The starting design is a 79-residue helical minibinder against a bacterial SnoaL-like domain-containing protein. All structures and binding outcomes here are computer predictions rather than measurements.

Target: MKRKEFIRQLLRCVDARDAGTFLAFLSNDVTFRFGNSEAVRGKAEVHTVVDLFFQSIRSLRHDILEQWEQGDASICHGLVTYTRVDSSTLTVPFANIFNFKDELISEYYIFADVSELHKAPQLAHPTK

Starting design: SEEERRNFRAVAEIERGLDGVAADLADPSSDLDDIQEARVDLFRAIMALPDTPLMNPARERNMRRLIPLARQLRARFAQ

In silico complex, binder last:
Amino acid sequence: MKRKEFIRQLLRCVDARDAGTFLAFLSNDVTFRFGNSEAVRGKAEVHTVVDLFFQSIRSLRHDILEQWEQGDASICHGLVTYTRVDSSTLTVPFANIFNFKDELISEYYIFADVSELHKAPQLAHPTK
Amino acid sequence: SEEERRNFRAVAEIERGLDGVAADLADPSSDLDDIQEARVDLFRAIMALPDTPLMNPARERNMRRLIPLARQLRARFAQ
Repeated sequence: MKRKEFIRQLLRCVDARDAGTFLAFLSNDVTFRFGNSEAVRGKAEVHTVVDLFFQSIRSLRHDILEQWEQGDASICHGLVTYTRVDSSTLTVPFANIFNFKDELISEYYIFADVSELHKAPQLAHPTK
Repeated sequence: SEEERRNFRAVAEIERGLDGVAADLADPSSDLDDIQEARVDLFRAIMALPDTPLMNPARERNMRRLIPLARQLRARFAQ
């Protein structure tokens, strides 16, 4: 089974912030949830929310510590480091639960405490 | 509390910002890069609200507003 490598490749696409290639890992009817956010369904919705997130940070990098598989379920955990637009960083533990439908991911649950990732910015106004 | 008042002021600012992005998207003369900057700041502001039962309805409600605006903005860039 090559699912551990499939997931590592998926996270490399995430670390490259390559939403287009990332979507190819997902089934058309995927369910996706990030932390405590409301789950979204379907590739188009996932594309939108993932782009919103990628555009809010400077970069991210996953360091996988362990991976497990049971049937169509796969789990990984490790550390994720986010670089904010001000170049500061946040490193937190993460866990991902994946469920496969055939060769594609049909359920993708991300568990990470990102409560300290974003600071309230001054909201932009037109200025002259 | 003081924290609660600060958080609800932040929600009001987010809602005004969403109104502003929607208005700017309706204006063909608007600078799309300025709208994109505002959209990114709104996403950060929404995600900066505390992740608590008290504030999660405001986080979810405002994200539901932001998503279709982000789709509109992406379509405008493709034109």

The binder sits on the target through its second and third helices. On helix 2, F43 rests against target L52, F53 and S56, while R44, M47 and A48 gather around target H118. On helix 3, L66 and I67 meet target L52 and V49, and R64, R71 and R74 form salt bridges with target E38, E45 and D51. Every mutation below is in the binder.

## R44Y+A45F

Can helix 2 carry two more aromatic rings? R44 hydrogen-bonds to the backbone of target S56 and touches V85, H118 and P121, while A45 also meets target P121.

The pair is expected to reduce affinity relative to the start. No reliable pose emerges, so crowding near target P121 is only a guess, and neither mutation can be singled out.

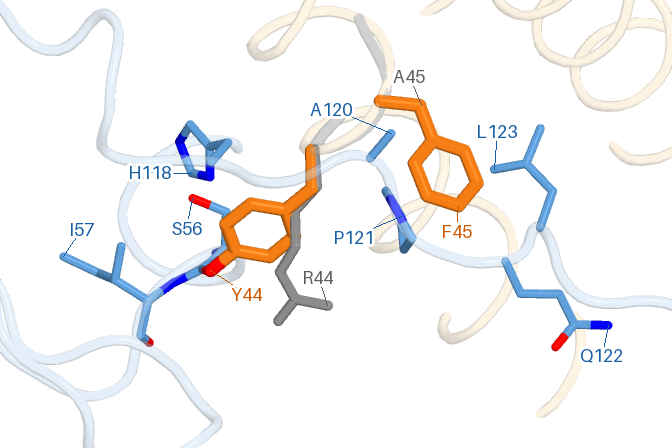
R44Y+A45F overlaid on the earlier pose near target S56, H118 and P121, with old side chains gray, new ones orange and target residues blue. Throughout, dashed lines are the polar contacts of just the one model drawn; the discussion ignores those that don't recur across predictions.

## A48I

How does isoleucine fare where A48 nestles against target H118, K119 and A120?

This design ranks lower than the start, and its placement is uncertain. A branched side chain may need more room than this target loop leaves.

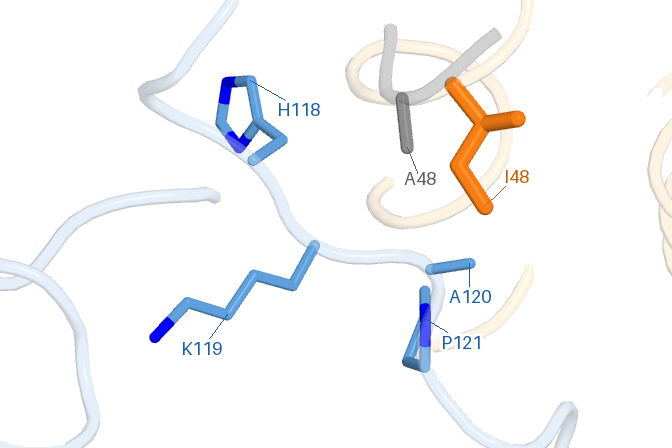
A48I overlaid on the earlier pose beside target H118, K119, A120 and P121.

## E60D

What happens when E60, on helix 3 close to the like-charged target E38, is shortened by one carbon?

E60D is expected to enhance affinity greatly and becomes the running best. D60 still faces a like charge, but now touches target E38 and hydrogen-bonds to its backbone. The shorter side chain seems to put its oxygens where that backbone can use them. Elsewhere, binder V40 gains contact with target S56, while binder Q36 loses its hydrogen bond to target Q55.

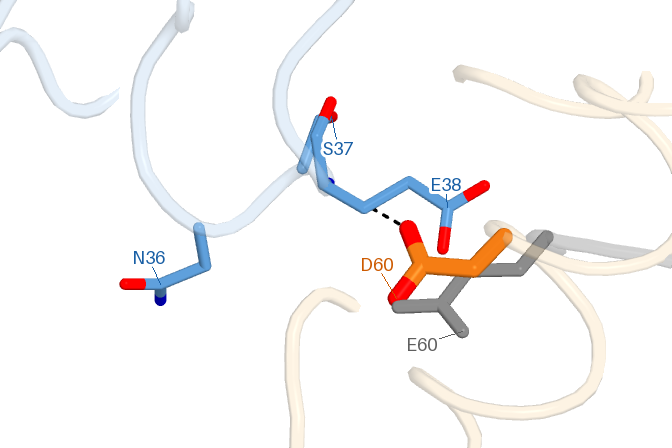
E60D beside target N36, S37 and E38.

## V40F

What does phenylalanine do in place of V40, which lies against target Q55 and S56 from helix 2?

It ranks far below the running best, with no dependable pose. Valine already reaches the target helix, so a ring could force the two surfaces apart.

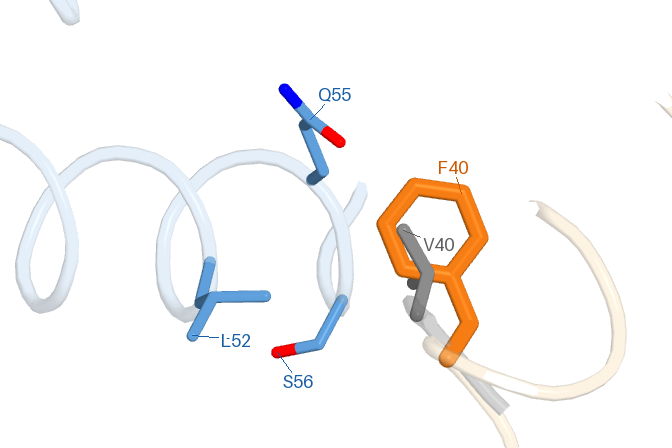
V40F near target L52, Q55 and S56.

## R44L+A48R

What if helix 2 loses one arginine and gains another a turn later? R44 contacts target S56 and H118, and A48 contacts target H118 and K119.

The combination is predicted to be strongly deleterious, and the binder has no convincing placement. A long, positive side chain beside target K119 could be both cramped and repelled, although the leucine may contribute too.

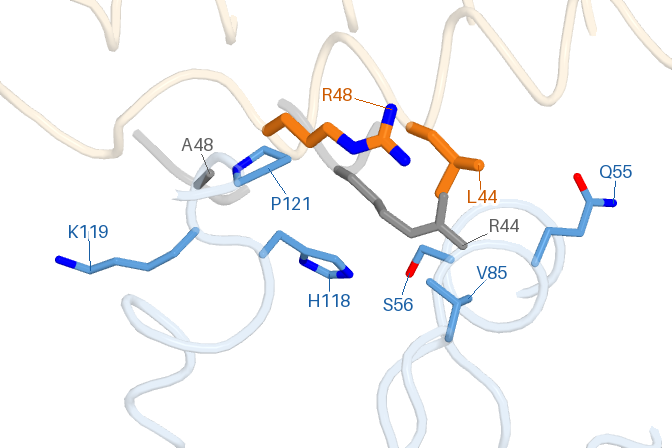
R44L+A48R near target S56, H118 and K119.

## L42R+R71K

How do these two mutations affect opposite edges of the interface? On helix 2, L42 touches target L123. On helix 3, R71 lies against target A44 and T48 and forms a salt bridge with E45.

Predicted affinity falls sharply. The binder shifts, and neither new side chain keeps a stable contact. Lysine preserves the charge but may lack the reach arginine has to target E45. The lost hydrophobic contact at position 42 could also matter.

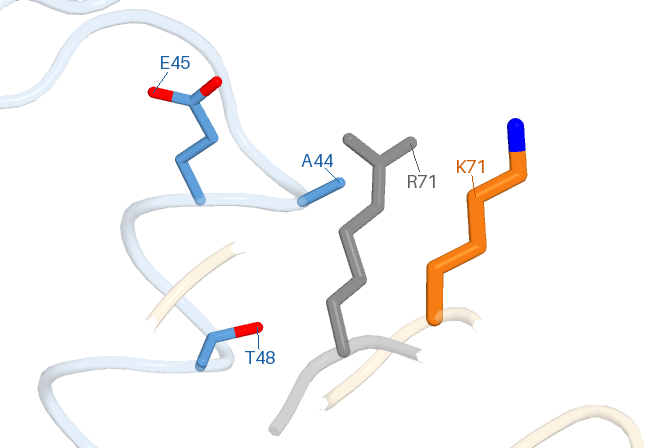
R71K beside target A44, E45 and T48.

## I14V+D60E

What comes of trimming helix 1 while restoring glutamate at position 60? I14 only grazes target L123, whereas D60 hydrogen-bonds to the backbone of target E38.

This design ranks much lower and yields no trustworthy pose. Undoing the earlier gain at position 60 is the likelier cause, though the smaller valine might also loosen the binder's own packing.

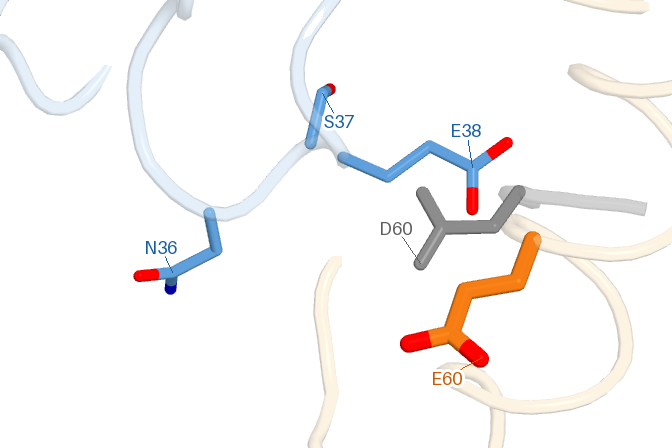
D60E overlaid on the earlier pose beside target N36, S37 and E38.

## R71Y+R74A

What if two arginines on helix 3 become uncharged? R71 pairs with target E45, while R74 hydrogen-bonds to target H47 and pairs with target D51.

A large loss of affinity is expected. The pose is too uncertain to read, but neither tyrosine nor alanine can form a salt bridge. The pair does not reveal which arginine matters more.

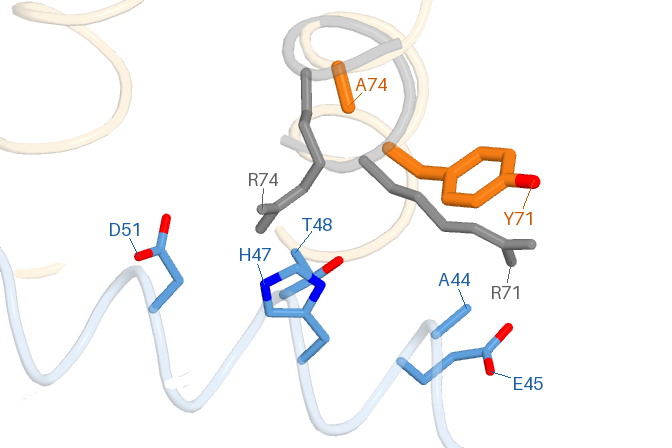
R71Y+R74A overlaid on the earlier pose near target E45, H47, T48 and D51.

## R16H+R64N

How does the binder respond to replacing two other arginines? R16, on helix 1, has no lasting target contact. R64, on helix 3, leans on target E38 and forms a salt bridge with it.

The design falls far down the ranking and has no well-defined pose. Short, neutral asparagine cannot supply that salt bridge, which makes R64N the more plausible cause, though it is not tested alone.

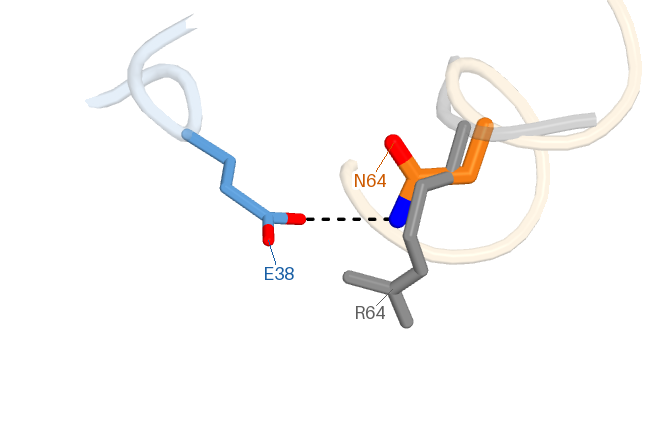
R64N beside target E38.

## E13M

Does it matter if E13, which just brushes target L123 from helix 1, becomes methionine?

The mutation is predicted to be neutral and is not kept. M13 finds no consistent contact, so this position is probably too peripheral for a hydrophobic side chain to help.

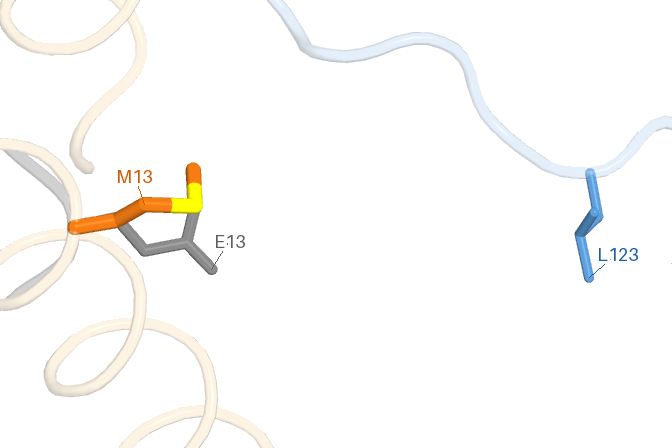
E13M near target L123.

## D60K+R71M

What follows from reversing one charge and removing another? D60 bonds to the backbone of target E38, and R71 meets target A44, E45 and T48.

Together they are expected to reduce affinity greatly. K60 touches target E38 but makes neither the backbone hydrogen bond nor a salt bridge. M71 keeps contact with target T48 but has no charge for E45. Either loss could be responsible, and placing opposite charges close together does not guarantee that they pair.

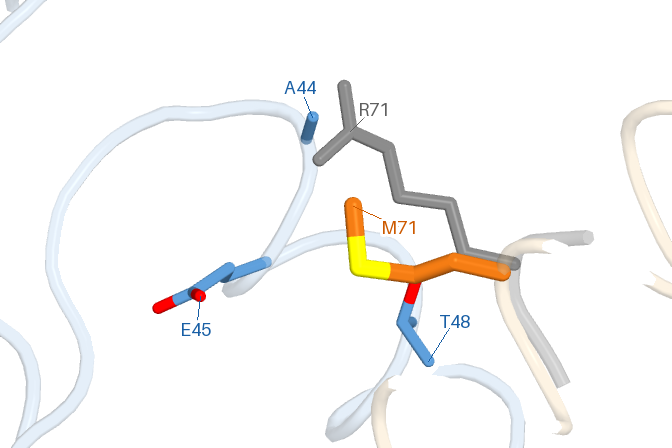
R71M beside target A44, E45 and T48.

## R64K

Can lysine stand in for R64, which both lies against target E38 and pairs with its charge?

R64K ranks lower than the running best. The salt bridge survives, but the close packing goes. Arginine's broad, flat tip apparently offers something beyond positive charge.

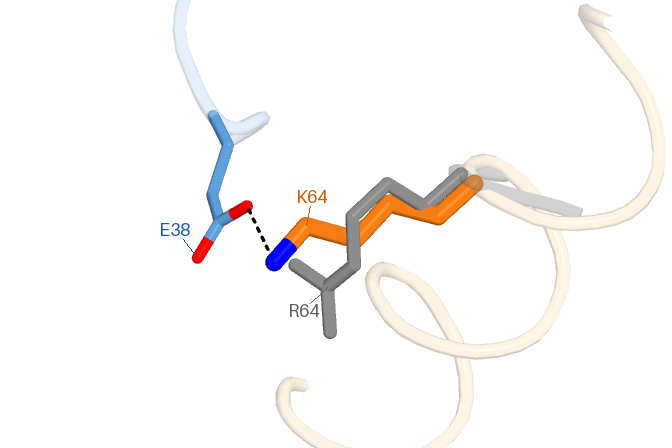
R64K beside target E38.

## R39E+R74E

What happens when two arginines become glutamates? On helix 2, R39 touches target L52 and hydrogen-bonds to Q55. On helix 3, R74 contacts target H47 and forms a salt bridge with target D51.

The pair is predicted to be beneficial and joins E60D in the running best. E39 only skims target L52. E74 hydrogen-bonds to target T48, despite the like charge of target D51 nearby, and binder Q36 regains its hydrogen bond to target Q55. These bonds may offset the losses, but they do not clearly explain the gain or assign it to either mutation.

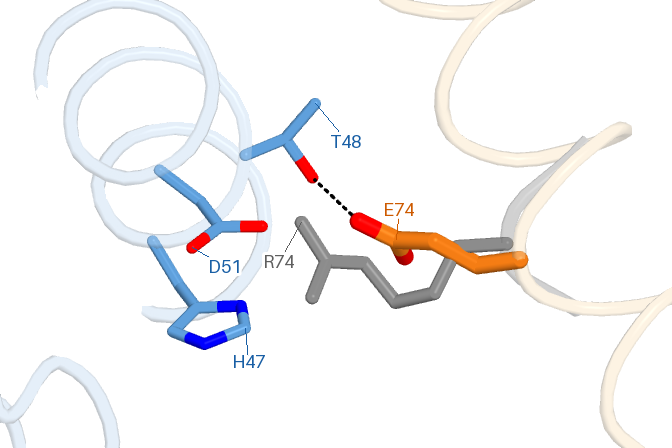
R74E near target H47, T48 and D51.

## P57K+P68R

Can replacing two prolines in helix 3 matter when neither has a stable target contact?

This design ranks higher, and both mutations are carried into the running best. K57 and R68 make no lasting contacts either, but binder M47 now reaches target F34, while binder D51 stops packing against target N36. The effect may be indirect: proline lacks a backbone NH, so replacing it could let the helix settle differently.

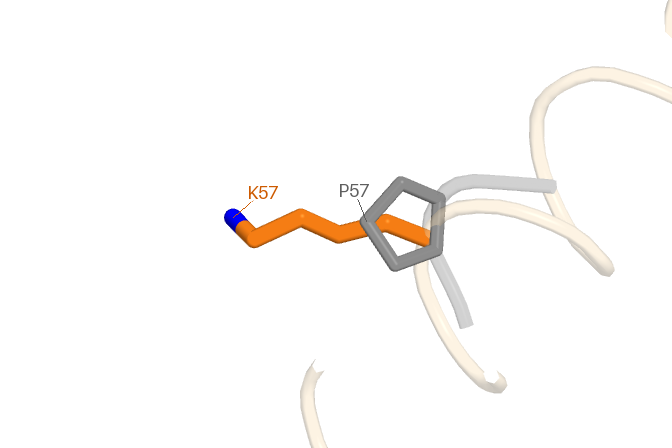
P57K, with no target residue close enough to be drawn.

## M63P

What does proline do in place of M63, which lightly touches target V49 from within helix 3?

It is predicted to be highly deleterious. P63 has no persistent contact, and binder M47 trades target F34 for V114. Proline may distort the helix between D60 and R64, the binder residues that hold target E38.

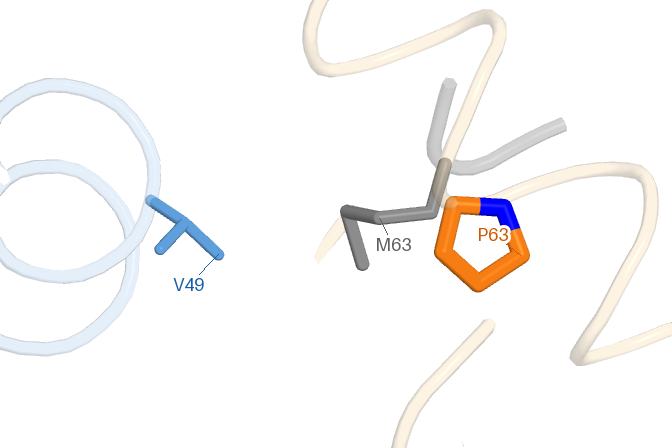
M63P near target V49.

## R44A

How much depends on R44, which hydrogen-bonds to the backbone of target S56 and lies against S56 and H118?

With alanine there, the ranking is about the same, and the running best keeps R44. The alanine still touches target H118, but the hydrogen bond is gone. That bond appears dispensable in this design, which hints that the earlier losses involving position 44 came from the accompanying mutations or the particular replacements.

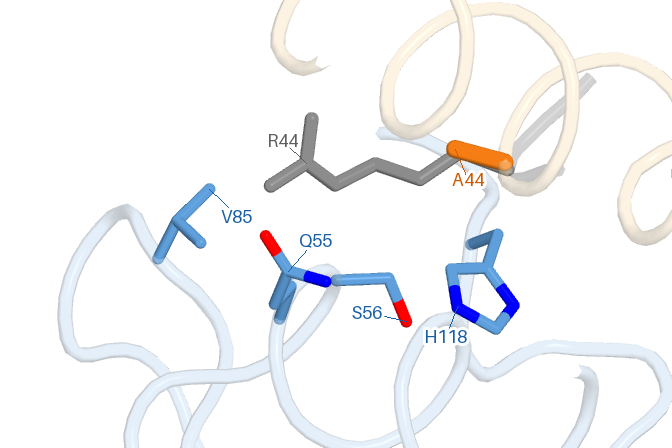
R44A near target Q55, S56, V85 and H118.

## Q36N+F43D

What if helix 2 takes a shorter amide and an acid? Q36 hydrogen-bonds to target Q55, and F43 sits against target L52, F53 and S56.

Affinity is expected to drop steeply, and no credible pose remains. Putting a charge against a largely hydrophobic patch is the probable cause, although the shorter reach of N36 may add to it.

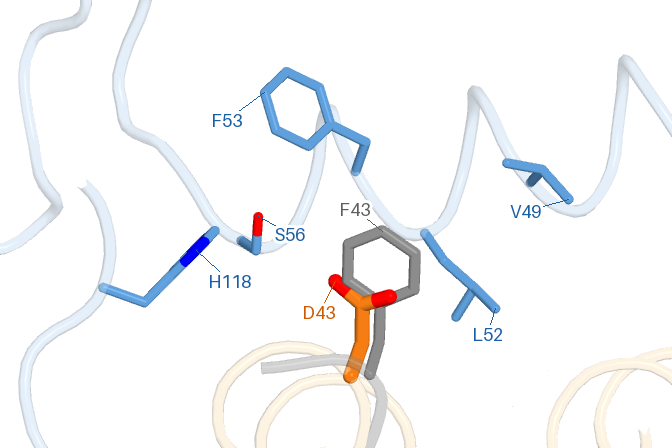
F43D near target V49, L52, F53, S56 and H118.

## N56T+D60N

What happens when position 60 keeps its size but loses its charge? D60 bonds to the backbone of target E38, while N56, also mutated here, has no regular target contact.

The pair is predicted to be neutral and is not adopted. T56 makes no stable contact, and N60 keeps the backbone hydrogen bond without the like-charge pairing. Length and hydrogen bonding therefore seem more important here than charge.

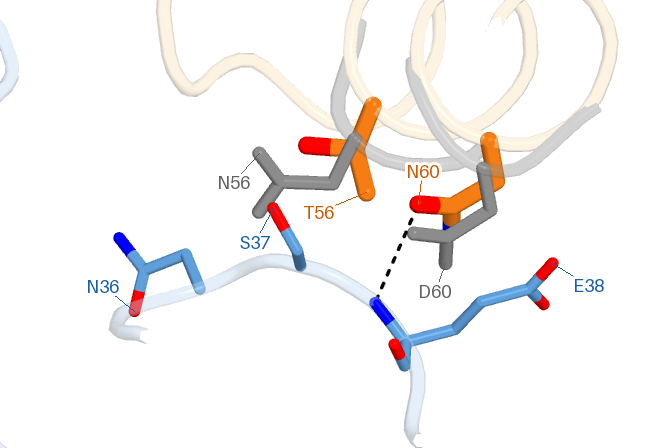
N56T+D60N near target N36, S37 and E38.

## S30A+R44M

How does methionine compare with R44 against target S56 and H118, when S30, a loop residue with no lasting target contact, also becomes alanine?

Expected affinity is essentially unchanged, so the running best stays. M44 touches target S56, H118 and P121 without the backbone hydrogen bond, and A30 makes no stable contact. As with R44A, position 44 seems to need no charge.

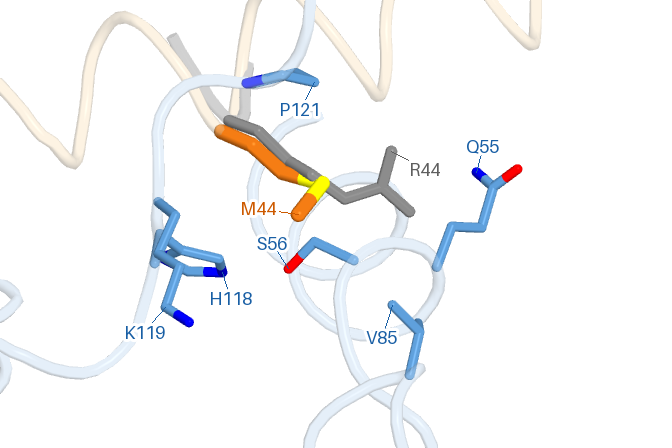
R44M near target S56, H118 and P121.

## The overall best and the target's preferences

The overall best carries R39E+P57K+E60D+P68R+R74E. It ranks far higher than the start, and its interface is predicted with confidence.

Final design: SEEERRNFRAVAEIERGLDGVAADLADPSSDLDDIQEAEVDLFRAIMALPDTPLMNKARDRNMRRLIRLARQLEARFAQ

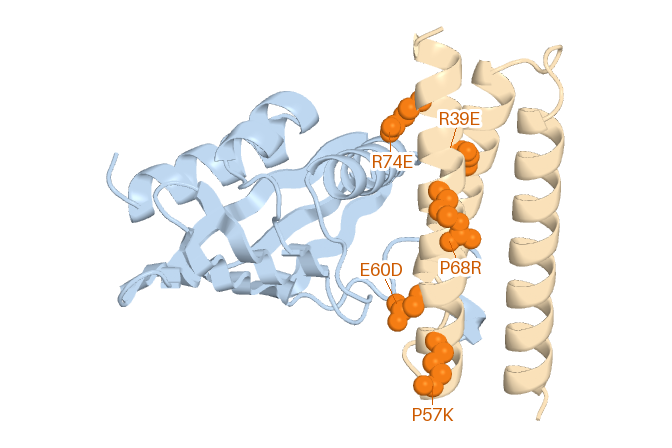
The final complex, with the target pale blue, the binder pale orange and side chains that differ from the start as orange spheres.

The predictions favor a hydrophobic center, with binder F43, L66 and I67 covering target V49, L52 and F53, and binder M47 meeting target F34 and H118. Of these, only F43 was mutated, and only in a pair. Nearby, they favor compact side chains: valine at binder position 40 against target Q55 and S56, and alanine at 48 against target H118.

At target E38, they favor a short hydrogen-bonding residue at binder position 60, aspartate or asparagine, together with arginine at 64. Arginine at 71 also appears useful against target E45, although every test of it included another mutation. Binder Q36, D51 and E74 add hydrogen bonds to target Q55, N36 and T48. Position 44 tolerates alanine or methionine, and the original salt bridge from 74 is not required.

The predictions argue against bulk at binder positions 40 and 48, charge at 43, longer side chains at 60, lysine in place of the arginines facing target acids, and proline within helix 3.